Mutating an antibody against a Spongiibacter HPt domain

The target is an HPt domain-containing protein from Spongiibacter: MYGRIFTVPNPSHQDINEELRQLQRDYIKKLPGRVTQLVEAWTSNLAQPKEETLQDIYRQAHTIAGTSGVLGIDEVSQAARAIEQVIKERESNDSLSAEETSAAQHSIDILRELSTSSEIKIREINLQRR

The starting antibody Fv, numbered sequentially along each chain, is: VH: EVQLVQSGAELKKPGESLKISCKASGYSKTFLIIVWVRQMPGEGLEWMGSIYDGFSFIRYSLSFEGRVTFSVDKSTTTAYLQWSSLKVSDSAIYYCARLLVPSPVVRILDPWGQGTLVTVSS VL: DIVMTQSPSSLSASVGDRVTITCRASQSISNELNWYQQKPGKAPKVLIYAASSLQSGIPSRFSGSGSGSHFTLTISSLQPEDFATYYCQEDSRSLIFTFGQGTKVEIK

A model of the two together, with the target as the first chain:
Amino acid sequence: MYGRIFTVPNPSHQDINEELRQLQRDYIKKLPGRVTQLVEAWTSNLAQPKEETLQDIYRQAHTIAGTSGVLGIDEVSQAARAIEQVIKERESNDSLSAEETSAAQHSIDILRELSTSSEIKIREINLQRR
Amino acid sequence: EVQLVQSGAELKKPGESLKISCKASGYSKTFLIIVWVRQMPGEGLEWMGSIYDGFSFIRYSLSFEGRVTFSVDKSTTTAYLQWSSLKVSDSAIYYCARLLVPSPVVRILDPWGQGTLVTVSS
Amino acid sequence: DIVMTQSPSSLSASVGDRVTITCRASQSISNELNWYQQKPGKAPKVLIYAASSLQSGIPSRFSGSGSGSHFTLTISSLQPEDFATYYCQEDSRSLIFTFGQGTKVEIK
């Protein structure tokens, strides 16, 4: 009479959470470089405004906002989304008004400060929800 | 020309809630950054915190975190300052000001609202 | 955090006098300092930004100087309408501002 051998491969309870934490650490490590790229694109736009440069800033901000939001880095996501929104809602295709420039500049300054902070807050993410 | 118009003076009792307003008027279809400043009787200016109306992006000074709430109604371009439970020590004039950031090193509070006097007494 | 210290706390001067107010930061803030004037019963208004740039509409008798941690507001020839309290304010961090304690200028 055989006993049943059950070897069901289960991921450990910590494997999923550790994979998430590793993604968060890797992203935080790369974040200053991504923000530096965004700041360089912004500086180029201030020197010579054009639609192509504004669209590039939009795409970079959109990516930072999305990735940060998924990883629970909400302050970074919010600052990047503010930049994205200013550009998306701009009145002129190839330039920003003085007030739009002010709002974007402020959001970029916040994003820059957050990207080098040793105290970045990370929201707890419940991966086992349904 | 942007102007900030604040709600009128308030006389309250300790423990009551309060919400005061700062309405931006004049032409503006853009994002506003509002700074709140307290001035206690006979004293100087004290930064309370800042709010960006586009995404409720908020910073509180350590002295006010947990004691007040900032909010913005984007449809009316109105910023709010709120207490859930006033204390006598909250008696002061409260200003709002618009923050302009035209470059990485220039930050200007202009214009300012006229101030809201809040008096909290038994 | 940054502490801003003004001196003097108050002064009395005559119309026509040269008035100097100093502001010291507890750490270097480059040129990221503003000056505001507040008259009794009124909201503050900006006089000078970026340490030395005169705001539009402000009389040329007002000037600012300094960088790093040491800043000066000067009124070259005091006028009766300059009776007010003056504040320095650092803006070296985003959405975080620190005011000096103020300097009250009284006209004799």
């Amino acid at each position: 009479m055989y006993g049943r051998i059950f070897t069901v491969p289960n991921p450990s309870h910590q494997d999923i959470n550790e994979e998430l934490r590793q993604l968060q650490r890797d992203y935080i490590k790369k974040l200053p470089g991504r923000v530096t790229q965004l700041v360089e694109a912004w500086t180029s736009n201030l020197a010579q405004p054009k639609e192509e440069t504004l669209q590039d800033i939009y795409r970079q901000a959109h990516t930072i906002a999305g990735t940060s939001g998924v990883l629970g880095i909400d302050e970074v996501s919010q600052a990047a989304r503010a930049i994205e929104q200013v550009i998306k809602e701009r009145e002129s295709n190839d330039s920003l008004s003085a007030e739009e420039t002010s709002a974007a500049q402020h959001s970029i300054d916040i994003l820059r400060e957050l990207s080098t902070s040793s105290e970045i807050k990370i929201r707890e993410i419940n991966l086992q929800r349904r | 020309e942007v102007q900030l118009v604040q709600s009128g003076a308030e006389l309250k009792k300790p423990g009551e809630s309060l919400k005061i307003s700062c309405k931006a008027s004049g032409y503006s279809k853009t994002f506003l950054i509002i700074v709140w400043v307290r001035q206690m009787p006979g004293e100087g200016l004290e930064w309370m915190g800042s709010i960006y109306d586009g995404f409720s992006f908020i910073r509180y000074s350590l002295s006010f975190e947990g004691r007040v709430t900032f909010s913005v109604d984007k449809s009316t371009t109105t910023a709010y300052l709120q207490w859930s439970s006033l204390k006598v020590s909250d008696s002061a004039i409260y200003y709002c000001a618009r923050l302009l950031v035209p470059s990485p090193v220039v930050r200007i509070l202009d214009p300012w609202g006229q101030g809201t006097l809040v008096t909290v007494s038994s | 955090d940054i502490v801003m210290t003004q001196s003097p706390s108050s002064l009395s001067a005559s119309v026509g006098d040269r008035v100097t107010i100093t502001c010291r930061a507890s750490q270097s803030i480059s040129n990221e300092l503003n000056w505001y004037q507040q008259k009794p019963g009124k909201a503050p208004k900006v006089l000078i930004y970026a340490a030395s740039s005169l705001q539009s509409g402000i009389p040329s008798r007002f000037s600012g100087s300094g960088s790093g941690s040491h800043f000066t507001l000067t009124i070259s020839s005091l006028q009766p309408e300059d009776f007010a309290t003056y504040y320095c304010q650092e803006d070296s961090r985003s959405l975080i501002f620190t005011f000096g304690q103020g300097t009250k200028v009284e006209i004799k």

Every structure and binding outcome here comes from prediction, and none has been measured.

Does a mutant with heavy Thr30Asp, Phe55Asn and Leu100Asn plus light Ser94Asn at least match the starting design, our first baseline? No, its predicted binding falls far short. In the baseline, heavy Thr30 rests against target Glu99, and heavy Phe55 covers target Arg81, Ala82 and Gln85. The mutant cannot be placed reliably, but aspartate may repel the glutamate, and asparagine offers much less packing surface than a ring.

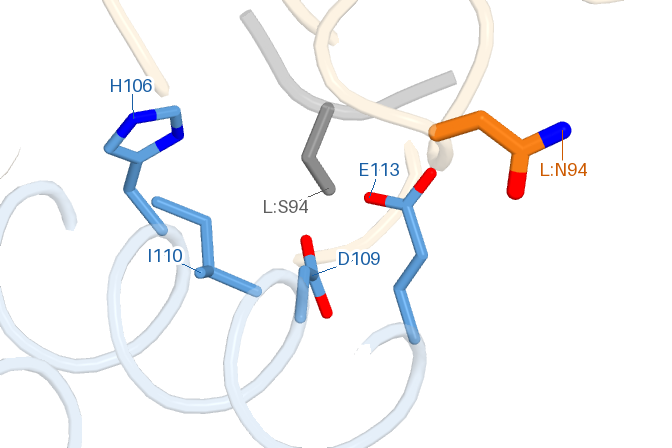
Light Ser94Asn is overlaid on the earlier pose, with the old side chain gray, the new one orange, and target His106, Asp109, Ile110 and Glu113 blue. Here and below, any dashes link polar atoms that lie close in one sampled model; the discussion ignores those that don't recur across predictions.

Say we introduce heavy Phe31His, Ile33Gly, Ser103Gly and Pro104Ile: gain, loss or no real change? A large predicted loss. Heavy Phe31 ordinarily sits against target Gln85, Val86 and Ala103, and heavy Ile33 against target His106. No dependable pose emerges, though a more polar ring and a missing side chain could weaken both patches.

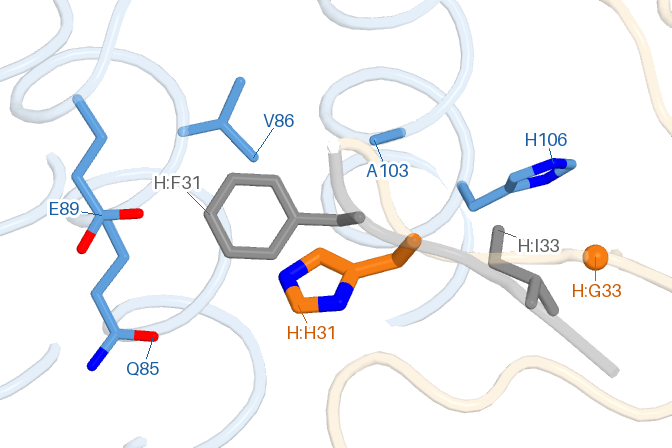
Heavy Phe31His and Ile33Gly appear with target Gln85, Val86, Ala103 and His106.

Is binding preserved with light Ser53Thr? No, it is predicted to drop. This serine in the second light-chain loop has no lasting contact with the target, and the mutant's placement is uncertain, so the contacts do not explain the result.

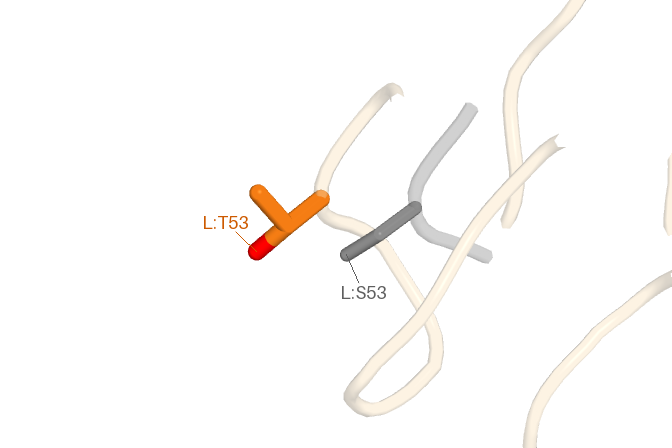
Light Ser53Thr is shown with no target residue near enough to draw.

Could heavy Ile33Val and Phe57Tyr with light Ser94Pro cost the antibody some grip? No, the modelled grip tightens greatly, and this mutant becomes the baseline. Heavy Val33 still meets target His106, while heavy Tyr57 keeps target Ile110 but leaves Ala79. Light Pro94 settles against target Asp109 and Glu113, which serine only grazed.

Nearby, heavy Tyr52 trades packing on target Ala82 for a hydrogen bond to the backbone of Ala103. Heavy Thr30 and Phe31 pick up target Ala103 and Ala82 respectively, while heavy Pro104 leaves target Gln105 and light Leu95 leaves target His106. A stiffer light loop and a resettled heavy chain may both help, but no single mutation can take the credit.

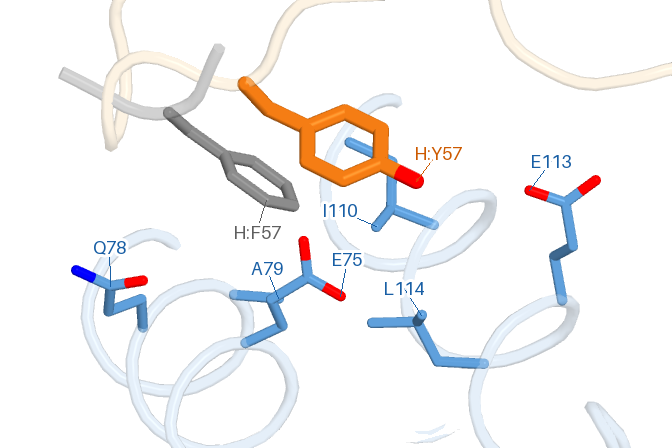
Heavy Phe57Tyr appears with target Glu75, Ala79, Ile110 and Glu113.

We need a binder at least as good as this baseline, so do heavy Gly26Val, Arg59Gln, Val101His and Pro104Met clear the bar? No, the prediction is far below it, with no trustworthy pose. Glutamine cannot reproduce the salt bridge from heavy Arg59 to target Glu113. Histidine may also crowd the spot where heavy Val101 lies against target Gln105 and His106 and makes a backbone hydrogen bond to Ser102.

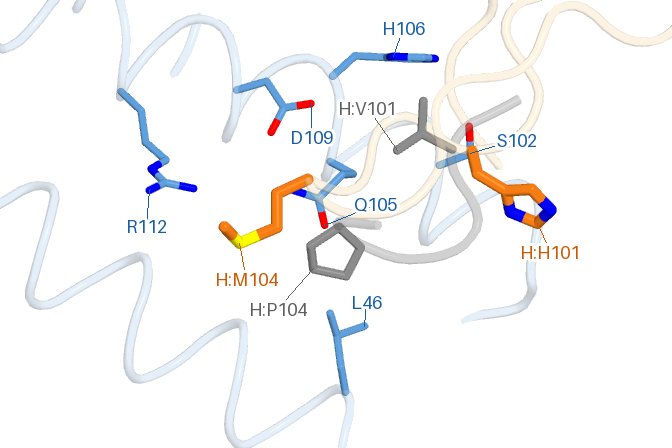
Heavy Val101His and Pro104Met are overlaid on the earlier pose beside target Leu46, Ser102, Gln105 and His106.

Would heavy Tyr27Asn, Phe55Val, Arg98Ile and Arg107Leu bring a gain, a loss or little change? A large loss in computed binding. Heavy Arg98 and Arg107 pair with target Glu99 and Asp109 in the baseline, where heavy Phe55 now lies over target Gln78, Ala79 and Ile110. The new contacts are uncertain, but hydrophobic replacements would leave both acids without these partners, and valine has less reach than phenylalanine.

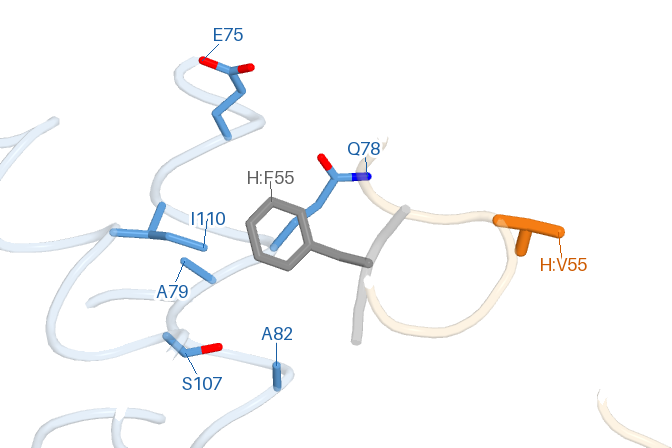
Heavy Phe55Val is overlaid on the earlier pose near target Gln78, Ala79, Ala82 and Ile110.

Does binding hold up with heavy Pro102Leu and Arg107Lys plus light Pro94Tyr? No, it is predicted to fall sharply. Heavy Leu102 reaches target Ala98, and light Tyr94 hydrogen-bonds to the backbone of target His106. However, heavy Lys107 fails to keep the salt bridge to target Asp109, and heavy Tyr52 loses its hold on target Ala103 and Ser107. The new contacts apparently do not repay those losses, and keeping a charge does not guarantee keeping its bridge.

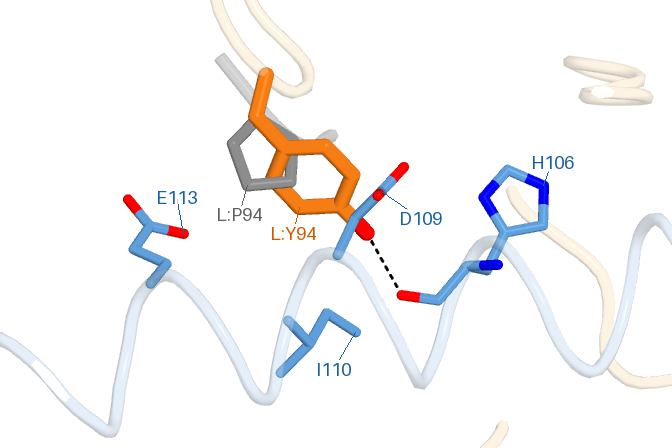
Light Pro94Tyr appears with target His106, Asp109, Ile110 and Glu113.

Might heavy Ser28His, Phe31Tyr and Val101Pro loosen the grip? Yes, the modelled grip loosens greatly. Heavy His28 drops serine's hydrogen bonds to target Glu99, and the bridge from heavy Arg98 to that acid also disappears. Heavy Pro101, which has no backbone amide hydrogen to donate, loses the bond to target Ser102. Heavy Tyr31 keeps target Val86 and Ala103 but leaves Ala82 and Gln85. The broken polar network is a plausible cause.

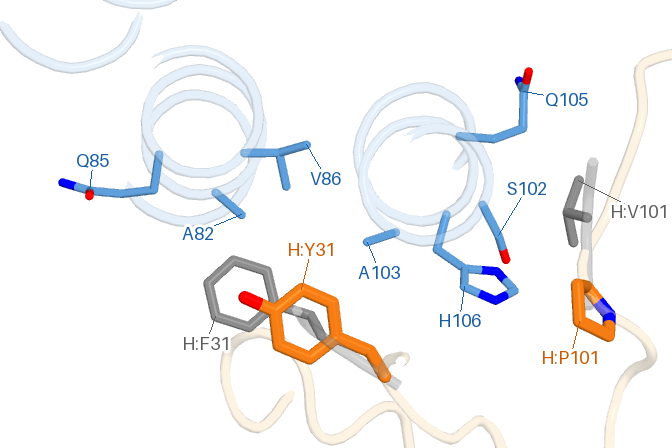
Heavy Phe31Tyr and Val101Pro appear with target Val86, Ser102, Ala103 and His106.

Can a mutant with heavy Val33Tyr, Phe55Ile and Pro104Trp equal the baseline? No, it is predicted to bind far less well. Heavy Val33 and Pro104 fit against target His106 and Leu46 respectively, where large rings may lack room, while heavy position 55 gives up its flat aromatic face. Without a reliable pose, these explanations remain tentative.

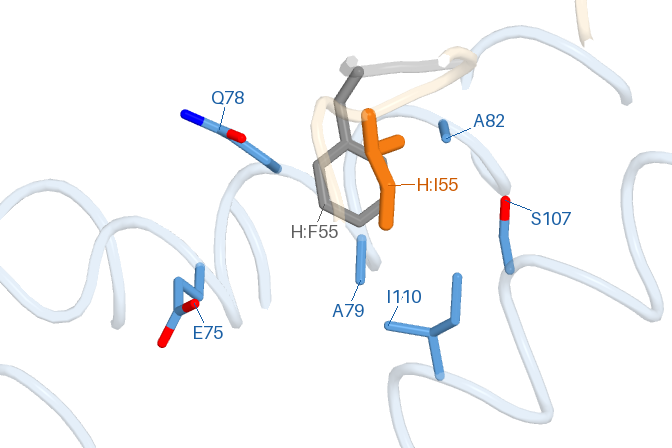
Heavy Phe55Ile appears with target Gln78, Ala79, Ala82 and Ile110.

Suppose we make heavy Phe31Tyr alone: gain, loss or no real change? No real change is predicted, and the baseline stays. Either ring contacts target Ala82, Gln85, Val86 and Ala103, and heavy Pro102 now also meets target Ala98. The hydroxyl seems tolerated, which suggests that the earlier loss with this tyrosine involved its companion mutations.

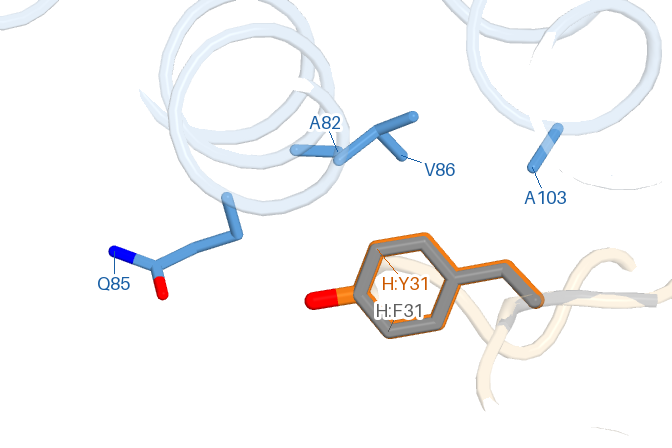
Heavy Phe31Tyr appears with target Ala82, Gln85, Val86 and Ala103.

Is binding retained with heavy Ser28Val, Phe55Val, Leu100Ala and Pro104Ala? No, computed binding is much reduced, and the pose is unresolved. Valine lacks the hydroxyl through which heavy Ser28 bonds to target Glu99. Smaller side chains at heavy 55 and 104 probably also thin the packing around target Ala79 and Leu46.

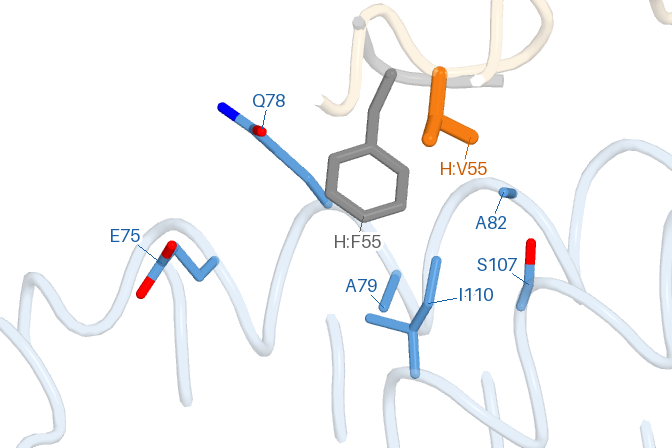
Heavy Phe55Val appears with target Gln78, Ala79, Ala82 and Ile110.

Could heavy Gly54Pro, Tyr57Phe and Leu99Phe weaken the hold? Yes, the predicted hold is far weaker. Heavy Phe57 still meets target Ile110, and heavy Phe99 keeps both the packing and the backbone hydrogen bond with target His106. Yet heavy Pro54 loses glycine's glancing contact with target Ala82, heavy Thr30 leaves target Glu99 and Ala103, and heavy Phe55 leaves target Ile110. Proline's restricted backbone or the added bulk at heavy 99 may displace neighbouring residues.

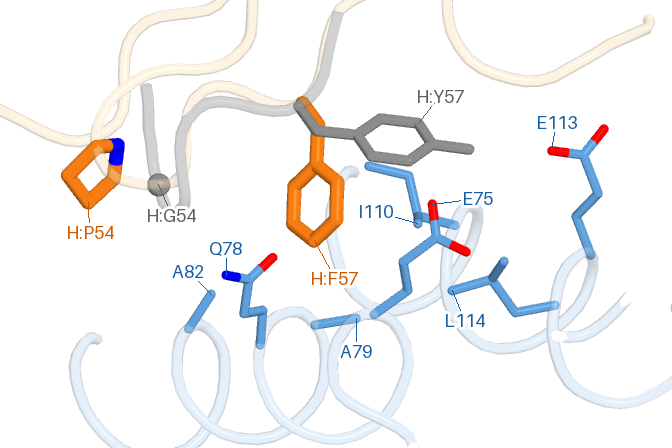
Heavy Tyr57Phe and Gly54Pro appear with target Glu75, Ala79, Ala82 and Ile110.

Does heavy Val101Ala meet the standard set by the baseline? Yes, it surpasses it in predicted binding and becomes the new baseline. Alanine keeps the backbone hydrogen bond to target Ser102 and the packing against Gln105, while giving up His106. This position in the third heavy loop seems to contribute mainly through its backbone, and a smaller side chain may sit more easily against the helix.

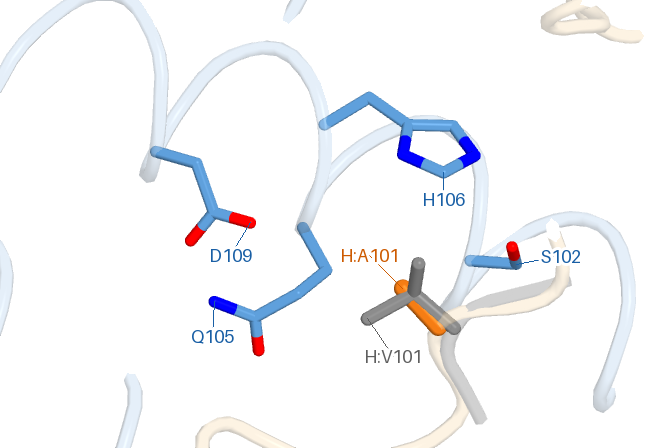
Heavy Val101Ala appears with target Ser102, Gln105, His106 and Asp109.

If we add heavy Thr30Ser, Val33Thr, Phe55His and Arg107Gln, does binding rise, fall or stay level? It falls steeply in the prediction, with no convincing pose. Heavy Thr30 loses a methyl group beside target Glu99, Glu100 and Ala103, and the side chains facing target His106 and Ala79 become more polar. Neutral glutamine cannot form a salt bridge with target Asp109. These individually modest changes may add up.

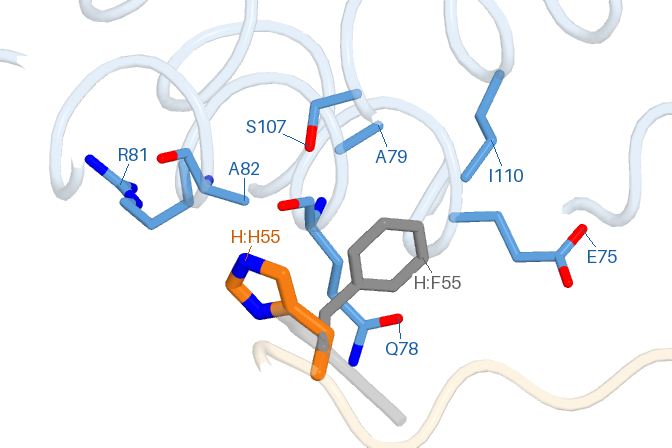
Heavy Phe55His is overlaid on the earlier pose near target Gln78, Ala79, Ala82 and Ile110.

Is binding preserved with heavy Gly54Ala? Yes, it is predicted to be essentially unchanged, and the baseline stays. Alanine, like glycine, only brushes target Ala82, so there seems to be room for a methyl group but little reward for it.

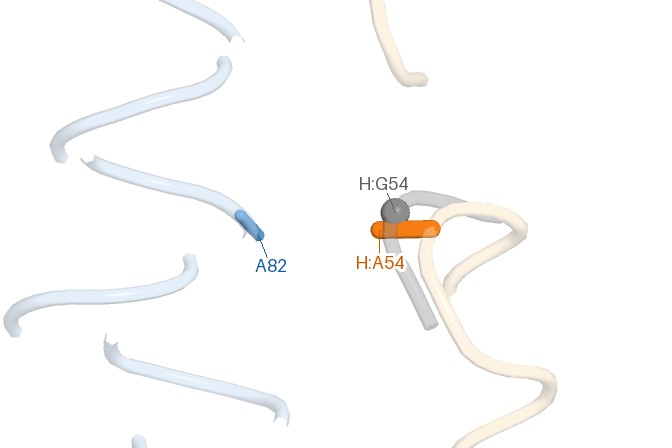
Heavy Gly54Ala appears beside target Ala82.

Could heavy Phe31Tyr, Gly54Ala and Leu100Phe with light Asp91Asn cost some grip? No, the modelled grip tightens, and all four mutations are kept. Where leucine only skimmed target Ser102, heavy Phe100 lies across target Ala98, Glu99 and Ser102. Heavy Tyr31 and Ala54 keep their predecessors' contacts, and light 91 has no steady target contact in either form.

Heavy Tyr57, Pro102 and Arg107 gain packing against target Glu75, Ala98 and Gln105 respectively, while heavy Phe55 and light Pro94 release target Ile110. Since the mutations at heavy 31 and 54 each changed little alone, the new ring is a likely contributor, although it is never tested separately.

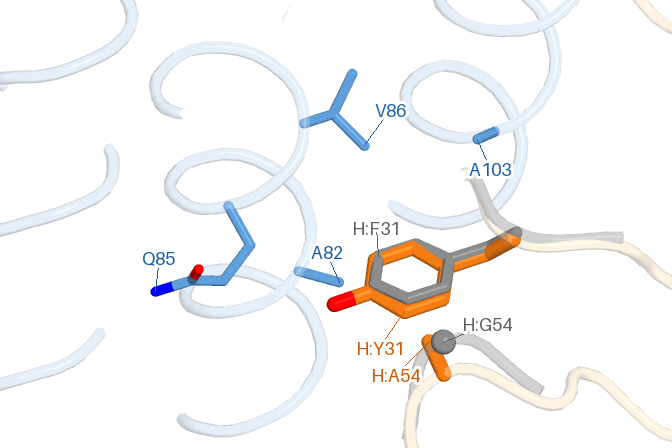
Heavy Phe31Tyr and Gly54Ala appear with target Ala82, Gln85, Val86 and Ala103.

This last mutant is the best overall, with a confidently modelled interface and far better predicted binding than the start. It carries heavy Phe31Tyr, Ile33Val, Gly54Ala, Phe57Tyr, Leu100Phe and Val101Ala, with light Asp91Asn and Ser94Pro.

Its sequence is: VH: EVQLVQSGAELKKPGESLKISCKASGYSKTYLVIVWVRQMPGEGLEWMGSIYDAFSYIRYSLSFEGRVTFSVDKSTTTAYLQWSSLKVSDSAIYYCARLFAPSPVVRILDPWGQGTLVTVSS VL: DIVMTQSPSSLSASVGDRVTITCRASQSISNELNWYQQKPGKAPKVLIYAASSLQSGIPSRFSGSGSGSHFTLTISSLQPEDFATYYCQENSRPLIFTFGQGTKVEIK

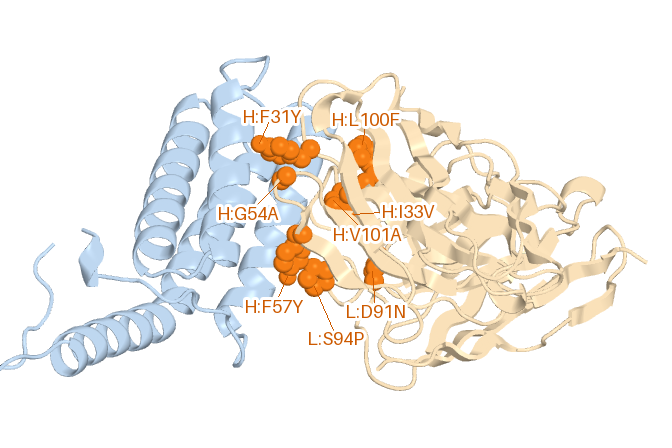
The final complex shows the target in pale blue and the antibody in pale orange, with side chains that differ from the start as orange spheres.

Against this target, the predictions favor aromatic side chains laid across the helices. These include phenylalanine or tyrosine at heavy 31 over target Val86 and Ala103, heavy Tyr52 hydrogen-bonding to target Ala103 and Ser107, and rings at heavy 55, 57 and 100 over target Ala79, Ile110 and Ala98 respectively. Compact residues fill in between: heavy Val33 against target His106, light Pro94 against target Asp109 and Glu113, and heavy Ala101 against target Gln105. Heavy Arg98 and Arg107 supply salt bridges to target Glu99 and Asp109, while the backbones of heavy 99 and 101 bond to target His106 and Ser102.

The predictions disfavor mutants that replace those arginines, heavy Phe55 or heavy Pro104, put proline at heavy 54, or put histidine or proline at heavy 101. Each of those warnings comes from combined mutations, so the evidence for a single favorable change is firmest for alanine at heavy 101.